# Designing a minibinder against an ASCH domain-containing protein from Paracoccaceae

Target sequence: MMVAYSFQRQFIEPIQMGIRDPFADGAKLQTIRAHRKRHARAGEMLQLYCGMRTKNCMKIVPDQECEDVFNIRFEVAKSAIKDIYIGLSEPCFELPKINEFAQADGFADADAMRDFWLASHGEGLFEGVLIKWFPEEHVAARTARALAA

Starting binder sequence: MSPADILTEELVEEIVEKFKDSFKFGKVSDAGKAEIAAWLKENGVEISPSDPLFEDILDEVQDEFMN

The two are predicted to dock like this:
Amino acid sequence: MMVAYSFQRQFIEPIQMGIRDPFADGAKLQTIRAHRKRHARAGEMLQLYCGMRTKNCMKIVPDQECEDVFNIRFEVAKSAIKDIYIGLSEPCFELPKINEFAQADGFADADAMRDFWLASHGEGLFEGVLIKWFPEEHVAARTARALAA
Amino acid sequence: MSPADILTEELVEEIVEKFKDSFKFGKVSDAGKAEIAAWLKENGVEISPSDPLFEDILDEVQDEFMN
């Protein structure tokens, strides 16, 4: 089963970086989408396009396996992205990890992520899904590193 | 019929530009859906907001606002 997602041009390089070096800062390995009738599920293949369904459609990278899909919610404020909930009901208040989260989403840091959300959506409460992918080879490498520790 | 039978790059861009404020965090209210459907009808595309194809069109437009 396959599900396709379209991305803005600014995310082409971050997504491609995720293939070259998934551990690099700003390597985009996830996307955040509003709730809809059909989202990917773990194990399904993701088709990642820029300009999907247009004459300038570009496939950004080879299809990626969906690793996980979570419910996510957070507040967009001028000061910060706040009160991030991923999965169940407890908030994520891990400041160092919010920068890592933003980097996995293709941003330099949490401030860049805030600027994007403010410019695109303004302030308010967002609820949706977090869709994550990893190339198969990188999953094995992560597992090997974890075991070596 | 599929979203590709209706959507062009130009149509998607027009919907995004015209209805940006109606897509709060990538979601659109029932009132916003009615406005989009009415606008599509003015442009020769007659689809009920209750039609599953309309929801597919909204999903396509939603991606233009997201990361």

Every structure and binding outcome here is predicted by computation rather than measured.

## Step 1: E9P

Binder Glu9, in helix 1, only grazes target Thr54 and Asn56. With E9P, predicted binding stays about where it was. Proline rests against Asn56, apparently replacing one marginal contact with another, and is not kept.

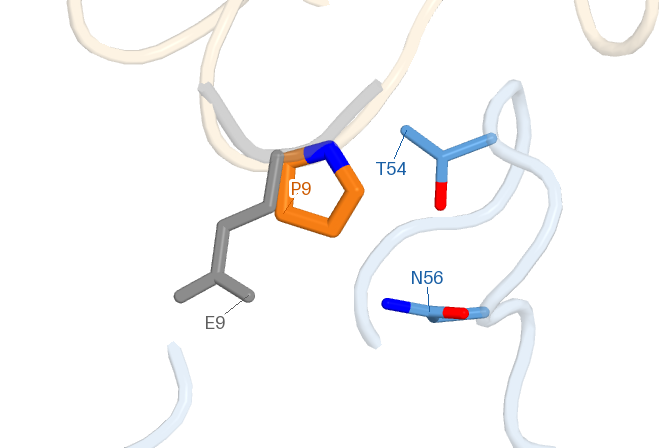
E9P near target Thr54 and Asn56, with the old binder overlaid on the new pose (old side chain gray, new orange, target residues blue). The close-ups each come from a single predicted structure, whose polar contacts are dashed; only those that persist from model to model count as bonds in the text.

## Step 2: E55M

Binder Glu55, in helix 3, brushes target Lys37. The computed binding call for E55M is essentially no change. Methionine finds no lasting partner, suggesting a peripheral position, and Glu55 stays.

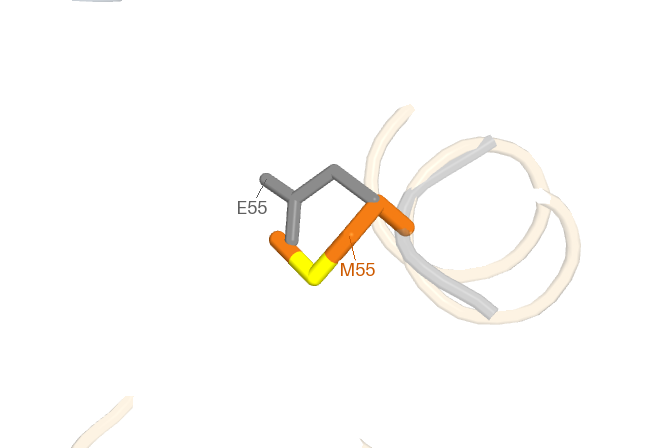
E55M, with the old binder overlaid on the new pose and no target residue close enough to draw.

## Step 3: M66Y

Binder Met66, in the C-terminal loop, lies against target Arg33, Trp117 and Phe126, and its backbone hydrogen-bonds to Gln8. For the binder carrying M66Y, predicted association is favored over the running best. Tyrosine gives up the Gln8 bond but also reaches Ala34 and His121, so its ring probably covers more of this aromatic patch. M66Y is carried forward.

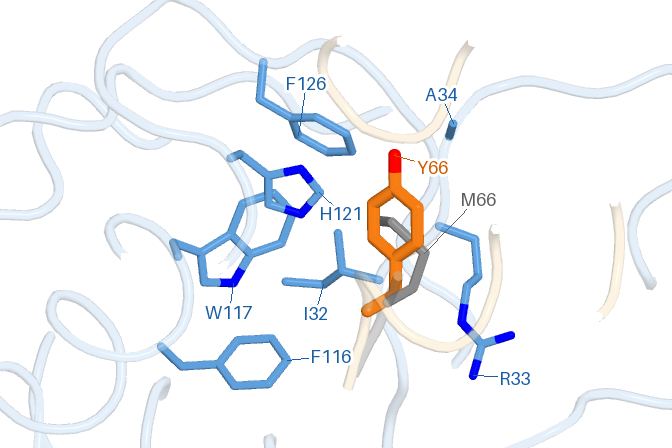
M66Y among target Arg33, Ala34, Trp117, His121 and Phe126.

## Step 4: F65Y

Binder Phe65, in helix 3, touches target Ser120 and His121, bonding to the latter through its backbone. Consider F65Y, which tends to leave predicted binding alone. Tyrosine preserves the His121 contacts, and its hydroxyl seems to add nothing. Phe65 stays.

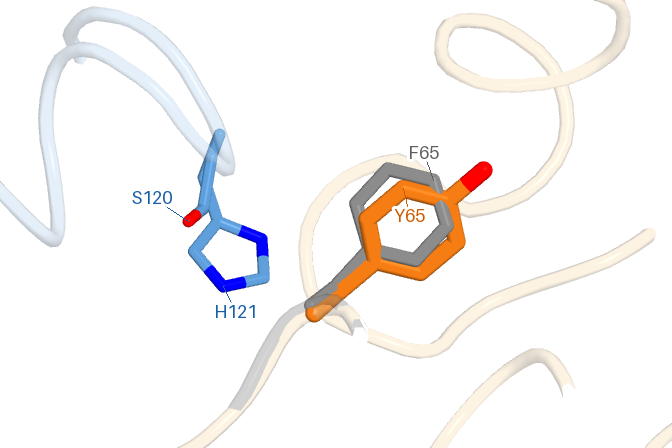
F65Y beside target Ser120 and His121.

## Step 5: F65E

The same binder ring, next to target Ser120 and His121, becomes glutamate. When it comes to F65E, predicted binding gets far worse. No reliable pose emerges. Since tyrosine is tolerated, the likely cost is losing the ring or adding a charge. Phe65 stays.

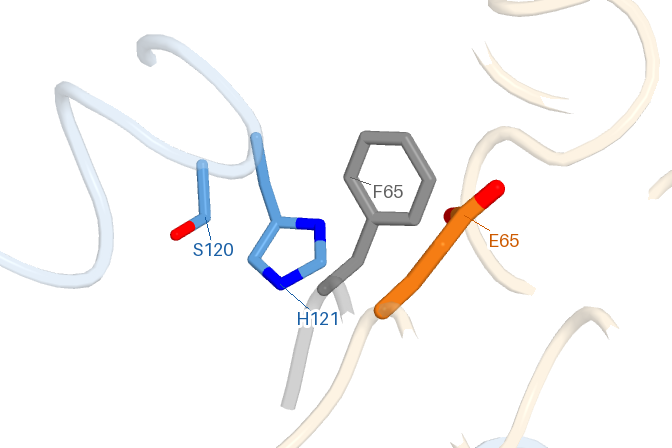
F65E beside target Ser120 and His121.

## Step 6: Y66Q

Binder Tyr66 contacts target Arg33, Ala34, Trp117, His121 and Phe126. The computed call for Y66Q is a loss. The binder cannot be placed with confidence, perhaps because a polar amide suits these rings less than tyrosine or methionine does. Tyr66 stays.

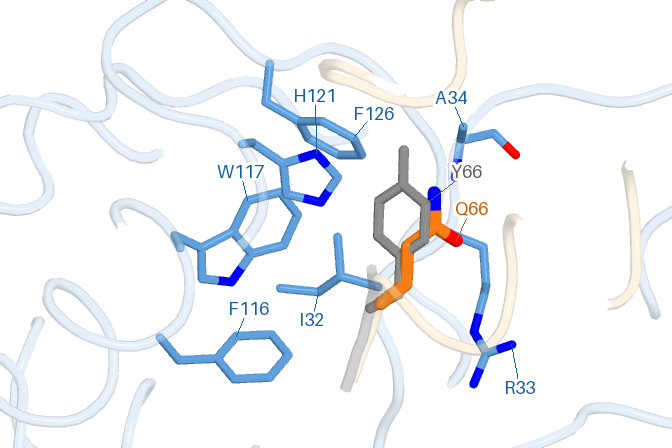
Y66Q among target Arg33, Trp117, His121 and Phe126.

## Step 7: Y66K/N67T

Binder Tyr66 covers the target's Trp117 patch, while terminal Asn67 nestles against target Phe11, Phe107 and Phe116 and hydrogen-bonds to Lys28 and Asp105. With Y66K/N67T, predicted association is strongly disfavored relative to the running best. The pose is uncertain. Lysine may be repelled by target Arg33, and threonine may miss asparagine's bonds, but the effects cannot be separated. Neither is kept.

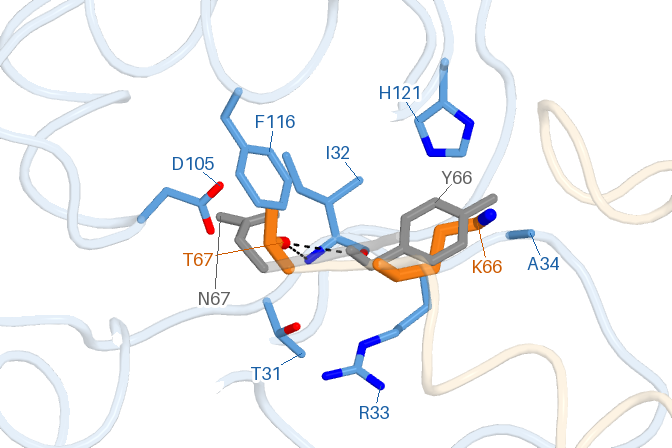
Y66K/N67T near target Arg33, Asp105, Phe116 and His121.

## Step 8: T8Y

Binder Thr8, in a loop, skims target Thr54, Lys55 and Asn56. Consider T8Y, which leaves predicted binding much the same. Tyrosine meets target Arg53 and contacts form elsewhere, but binder Pro3 and Ala4 lose theirs, so the changes may cancel. Thr8 stays.

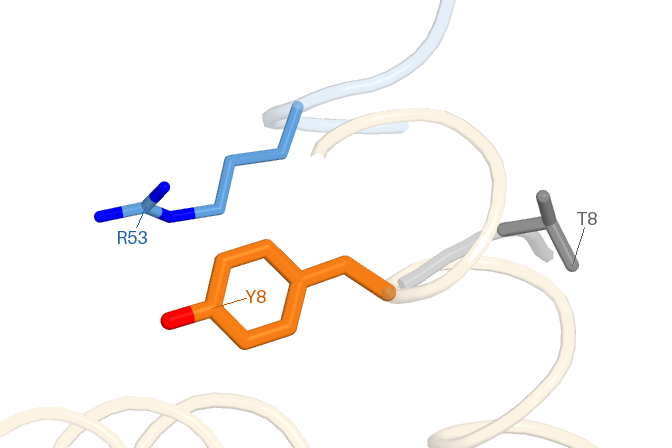
T8Y beside target Arg53, with the old binder overlaid on the new pose.

## Step 9: T8Y/D63Y

T8Y, at the binder's lightly engaged Thr8, is now paired with a change at helix 3's Asp63, which touches target Ser6 and forms salt bridges with Arg33 and Arg53. With T8Y/D63Y, predicted binding gets far worse. No dependable pose is found. T8Y alone is neutral, which points to D63Y, probably through lost charge pairing and added bulk. Both are dropped.

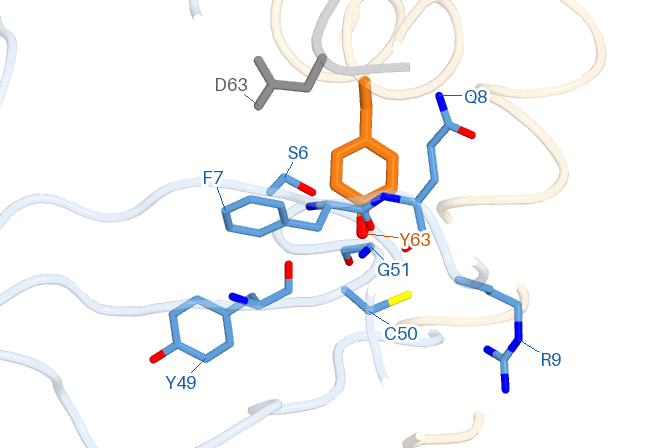
D63Y near target Ser6, Phe7, Gln8 and Arg9, with the variant overlaid on the earlier design's pose.

## Step 10: E9R/F25Y

In the running best, binder Glu9 pairs with target Arg9 and contacts Asn56, while the loop residue Phe25 lies against target Val76, Trp117, His121, Gly124 and Phe126. The computed call for E9R/F25Y is a loss. The placement is unreliable. Like charges could repel at position 9, or the hydroxyl could fit poorly at 25; neither is isolated, and neither is kept.

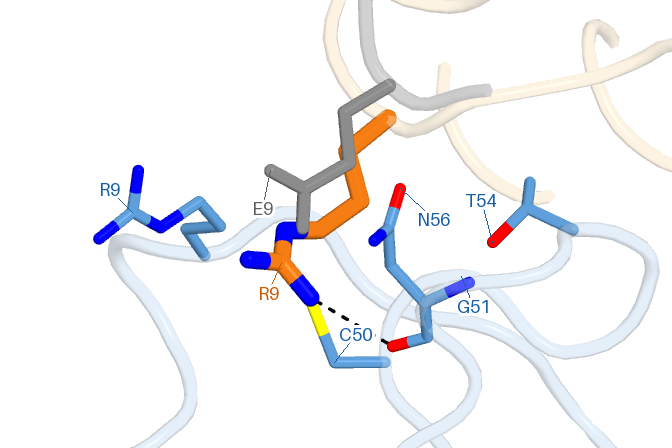
E9R near target Arg9, Thr54 and Asn56.

## Step 11: D63K

Binder Asp63, bridging target Arg33 and Arg53, has its charge reversed. For the binder carrying D63K, predicted association is strongly disfavored. No convincing pose remains. Together with step 9, this suggests that the arginines need a compact, negative partner. Asp63 stays.

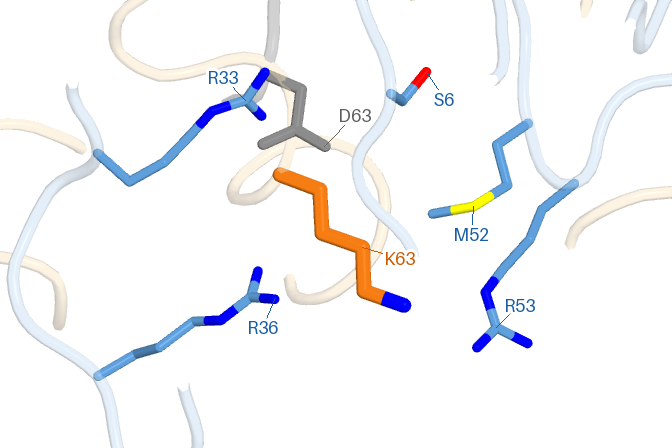
D63K among target Ser6, Arg33, Arg36 and Arg53.

## Step 12: N67L

Binder Asn67 sits among target phenylalanines and hydrogen-bonds to Lys28 and Asp105. Consider N67L, which tends to worsen predicted binding. The pose becomes uncertain. Leucine is similar in size but has no side-chain hydrogen bonds to offer, so this pocket probably needs polarity despite its aromatic walls. Asn67 stays.

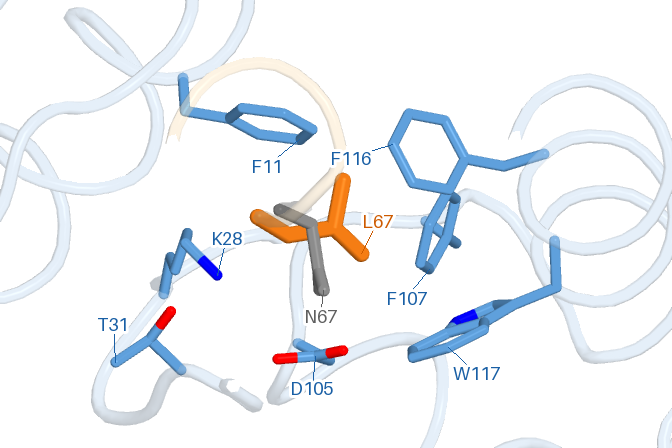
N67L among target Phe11, Lys28, Asp105, Phe107 and Phe116.

## Step 13: F25L

Binder Phe25 touches target Val76, Trp117, His121, Gly124 and Phe126. When it comes to F25L, predicted binding gets better. Leucine loses Val76 and Trp117 but gains a backbone hydrogen bond to His121. A smaller hydrophobe may let the loop settle closer, although contacts also shift elsewhere. F25L is carried forward.

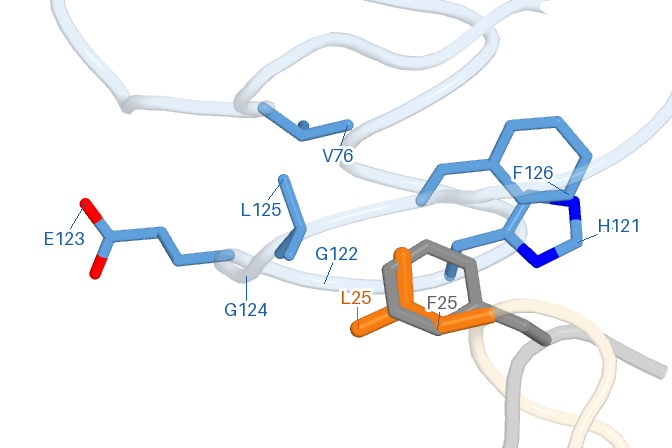
F25L near target His121, Gly124 and Phe126.

## Step 14: E9P/V12F

In binder helix 1, Glu9 now touches target Thr54, and Val12 just reaches Arg53. The computed call for E9P/V12F is a gain. Pro9 contacts Thr54 and Lys55, and Phe12 lies against Arg53, a side chain well suited to aromatic partners. Binder Glu64 also gains a hydrogen bond to target Ser6. E9P's earlier neutrality hints that Phe12 matters, but that test used a different background. Both are carried forward.

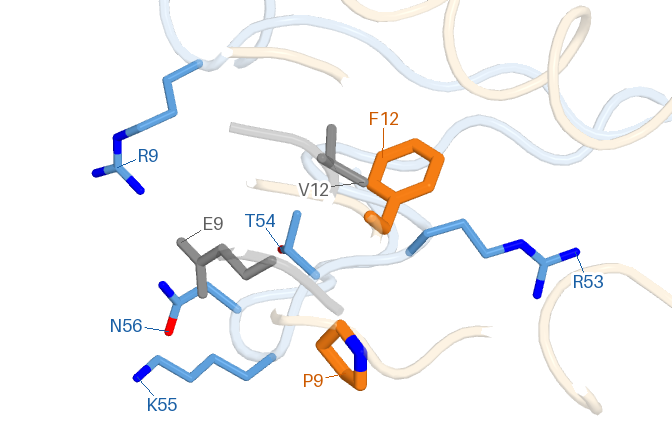
E9P/V12F beside target Arg53, Thr54 and Lys55.

## Step 15: K27E

Binder Lys27, in a loop, makes glancing contact with target Leu125. For the binder carrying K27E, predicted association is on par with the running best. Glutamate touches target His35, while gains and losses elsewhere seem to balance. Lys27 stays.

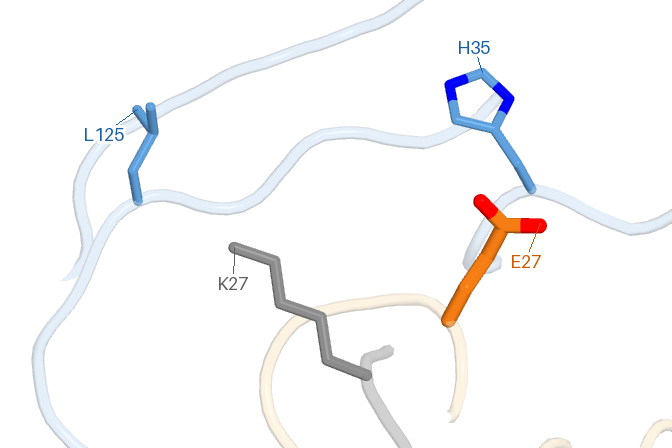
K27E near target His35 and Leu125.

## Step 16: P52Y/F65Y

In binder helix 3, Pro52 brushes target Lys37, and Phe65 bonds to His121 through its backbone. Consider P52Y/F65Y, which tends to leave predicted binding alone. The tyrosines repeat those contacts, apparently finding nothing new, and neither is kept.

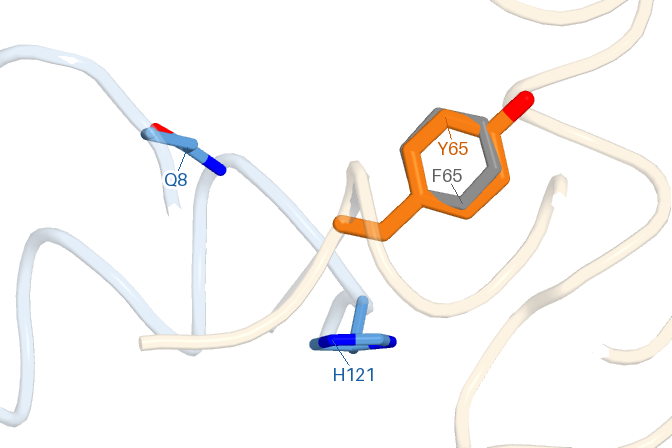
F65Y near target Gln8 and His121.

## Step 17: A31E/Y66M

Binder Ala31, in helix 2, has no stable target contact, while Tyr66 touches target Arg33, Trp117, His121 and Phe126. With A31E/Y66M, predicted binding gets better. Glu31 remains unengaged, and Met66 restores the backbone bond to target Gln8. Step 3 favored tyrosine, so the preference may have shifted with the intervening substitutions, or Glu31 may act indirectly; the contacts do not settle it. Both are carried forward.

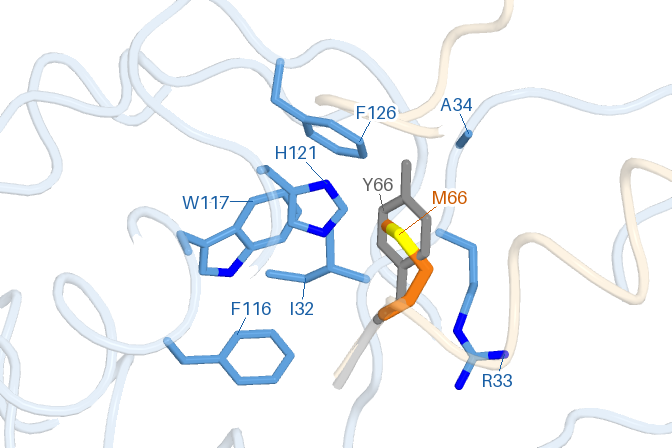
Y66M among target Arg33, Trp117, His121 and Phe126.

## Step 18: P3V

Binder Pro3, near the N-terminus, grazes target Arg53. The computed call for P3V is essentially no change. Valine's contact is just as faint, which probably explains the indifference. Pro3 stays.

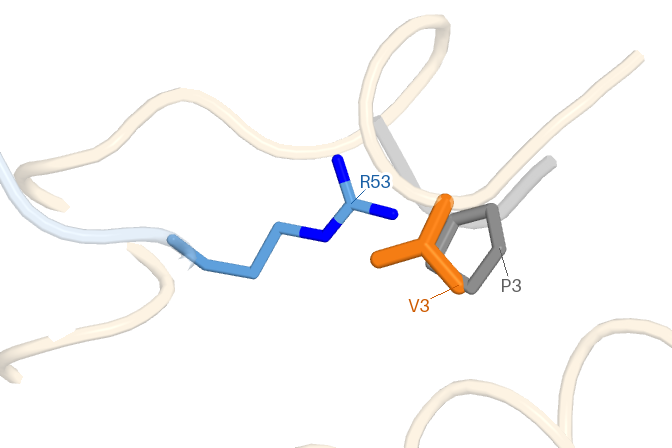
P3V beside target Arg53.

## The resulting design

The overall best comes from step 17 and differs from the start by E9P/V12F/F25L/A31E. Its modelled interface is confident, and its predicted binding is far better than the starting design's.

Final binder sequence: MSPADILTPELFEEIVEKFKDSFKLGKVSDEGKAEIAAWLKENGVEISPSDPLFEDILDEVQDEFMN

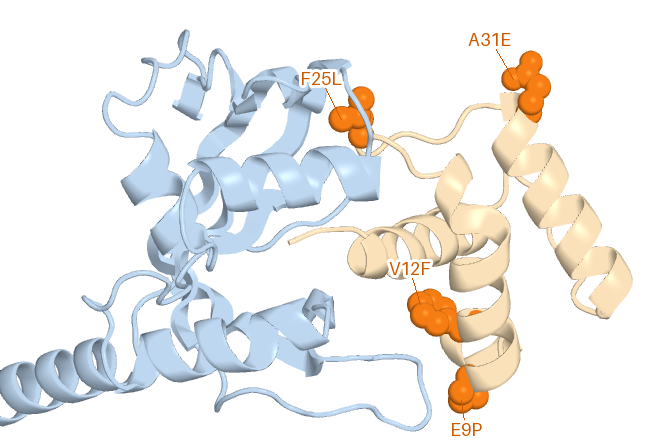
The final complex, with the target pale blue, the binder pale orange and side chains that differ from the start as orange spheres.

## What this target wants

The predictions favor a binder anchored by helix 3 and its tail. Binder Asp63 supplies negative charge to a cluster of target arginines (Arg33, Arg36 and Arg53), supported by Asp59 and Glu60. Position 65 suits an aromatic ring near target His121. Position 66 suits methionine or tyrosine against target Trp117 and Phe126, with the choice possibly depending on context. Position 67 favors asparagine, which can hydrogen-bond to target Asp105 within an aromatic pocket.

Around that anchor, the models prefer leucine to phenylalanine at binder position 25, and favor Pro9 together with Phe12 against the target's Arg53 to Lys55 loop. Single substitutions at binder positions 3, 8, 27 and 55 make little predicted difference.

The predictions argue against lysine or tyrosine at binder position 63, glutamate at 65, glutamine at 66 and leucine at 67, and against the pairs Y66K/N67T and E9R/F25Y.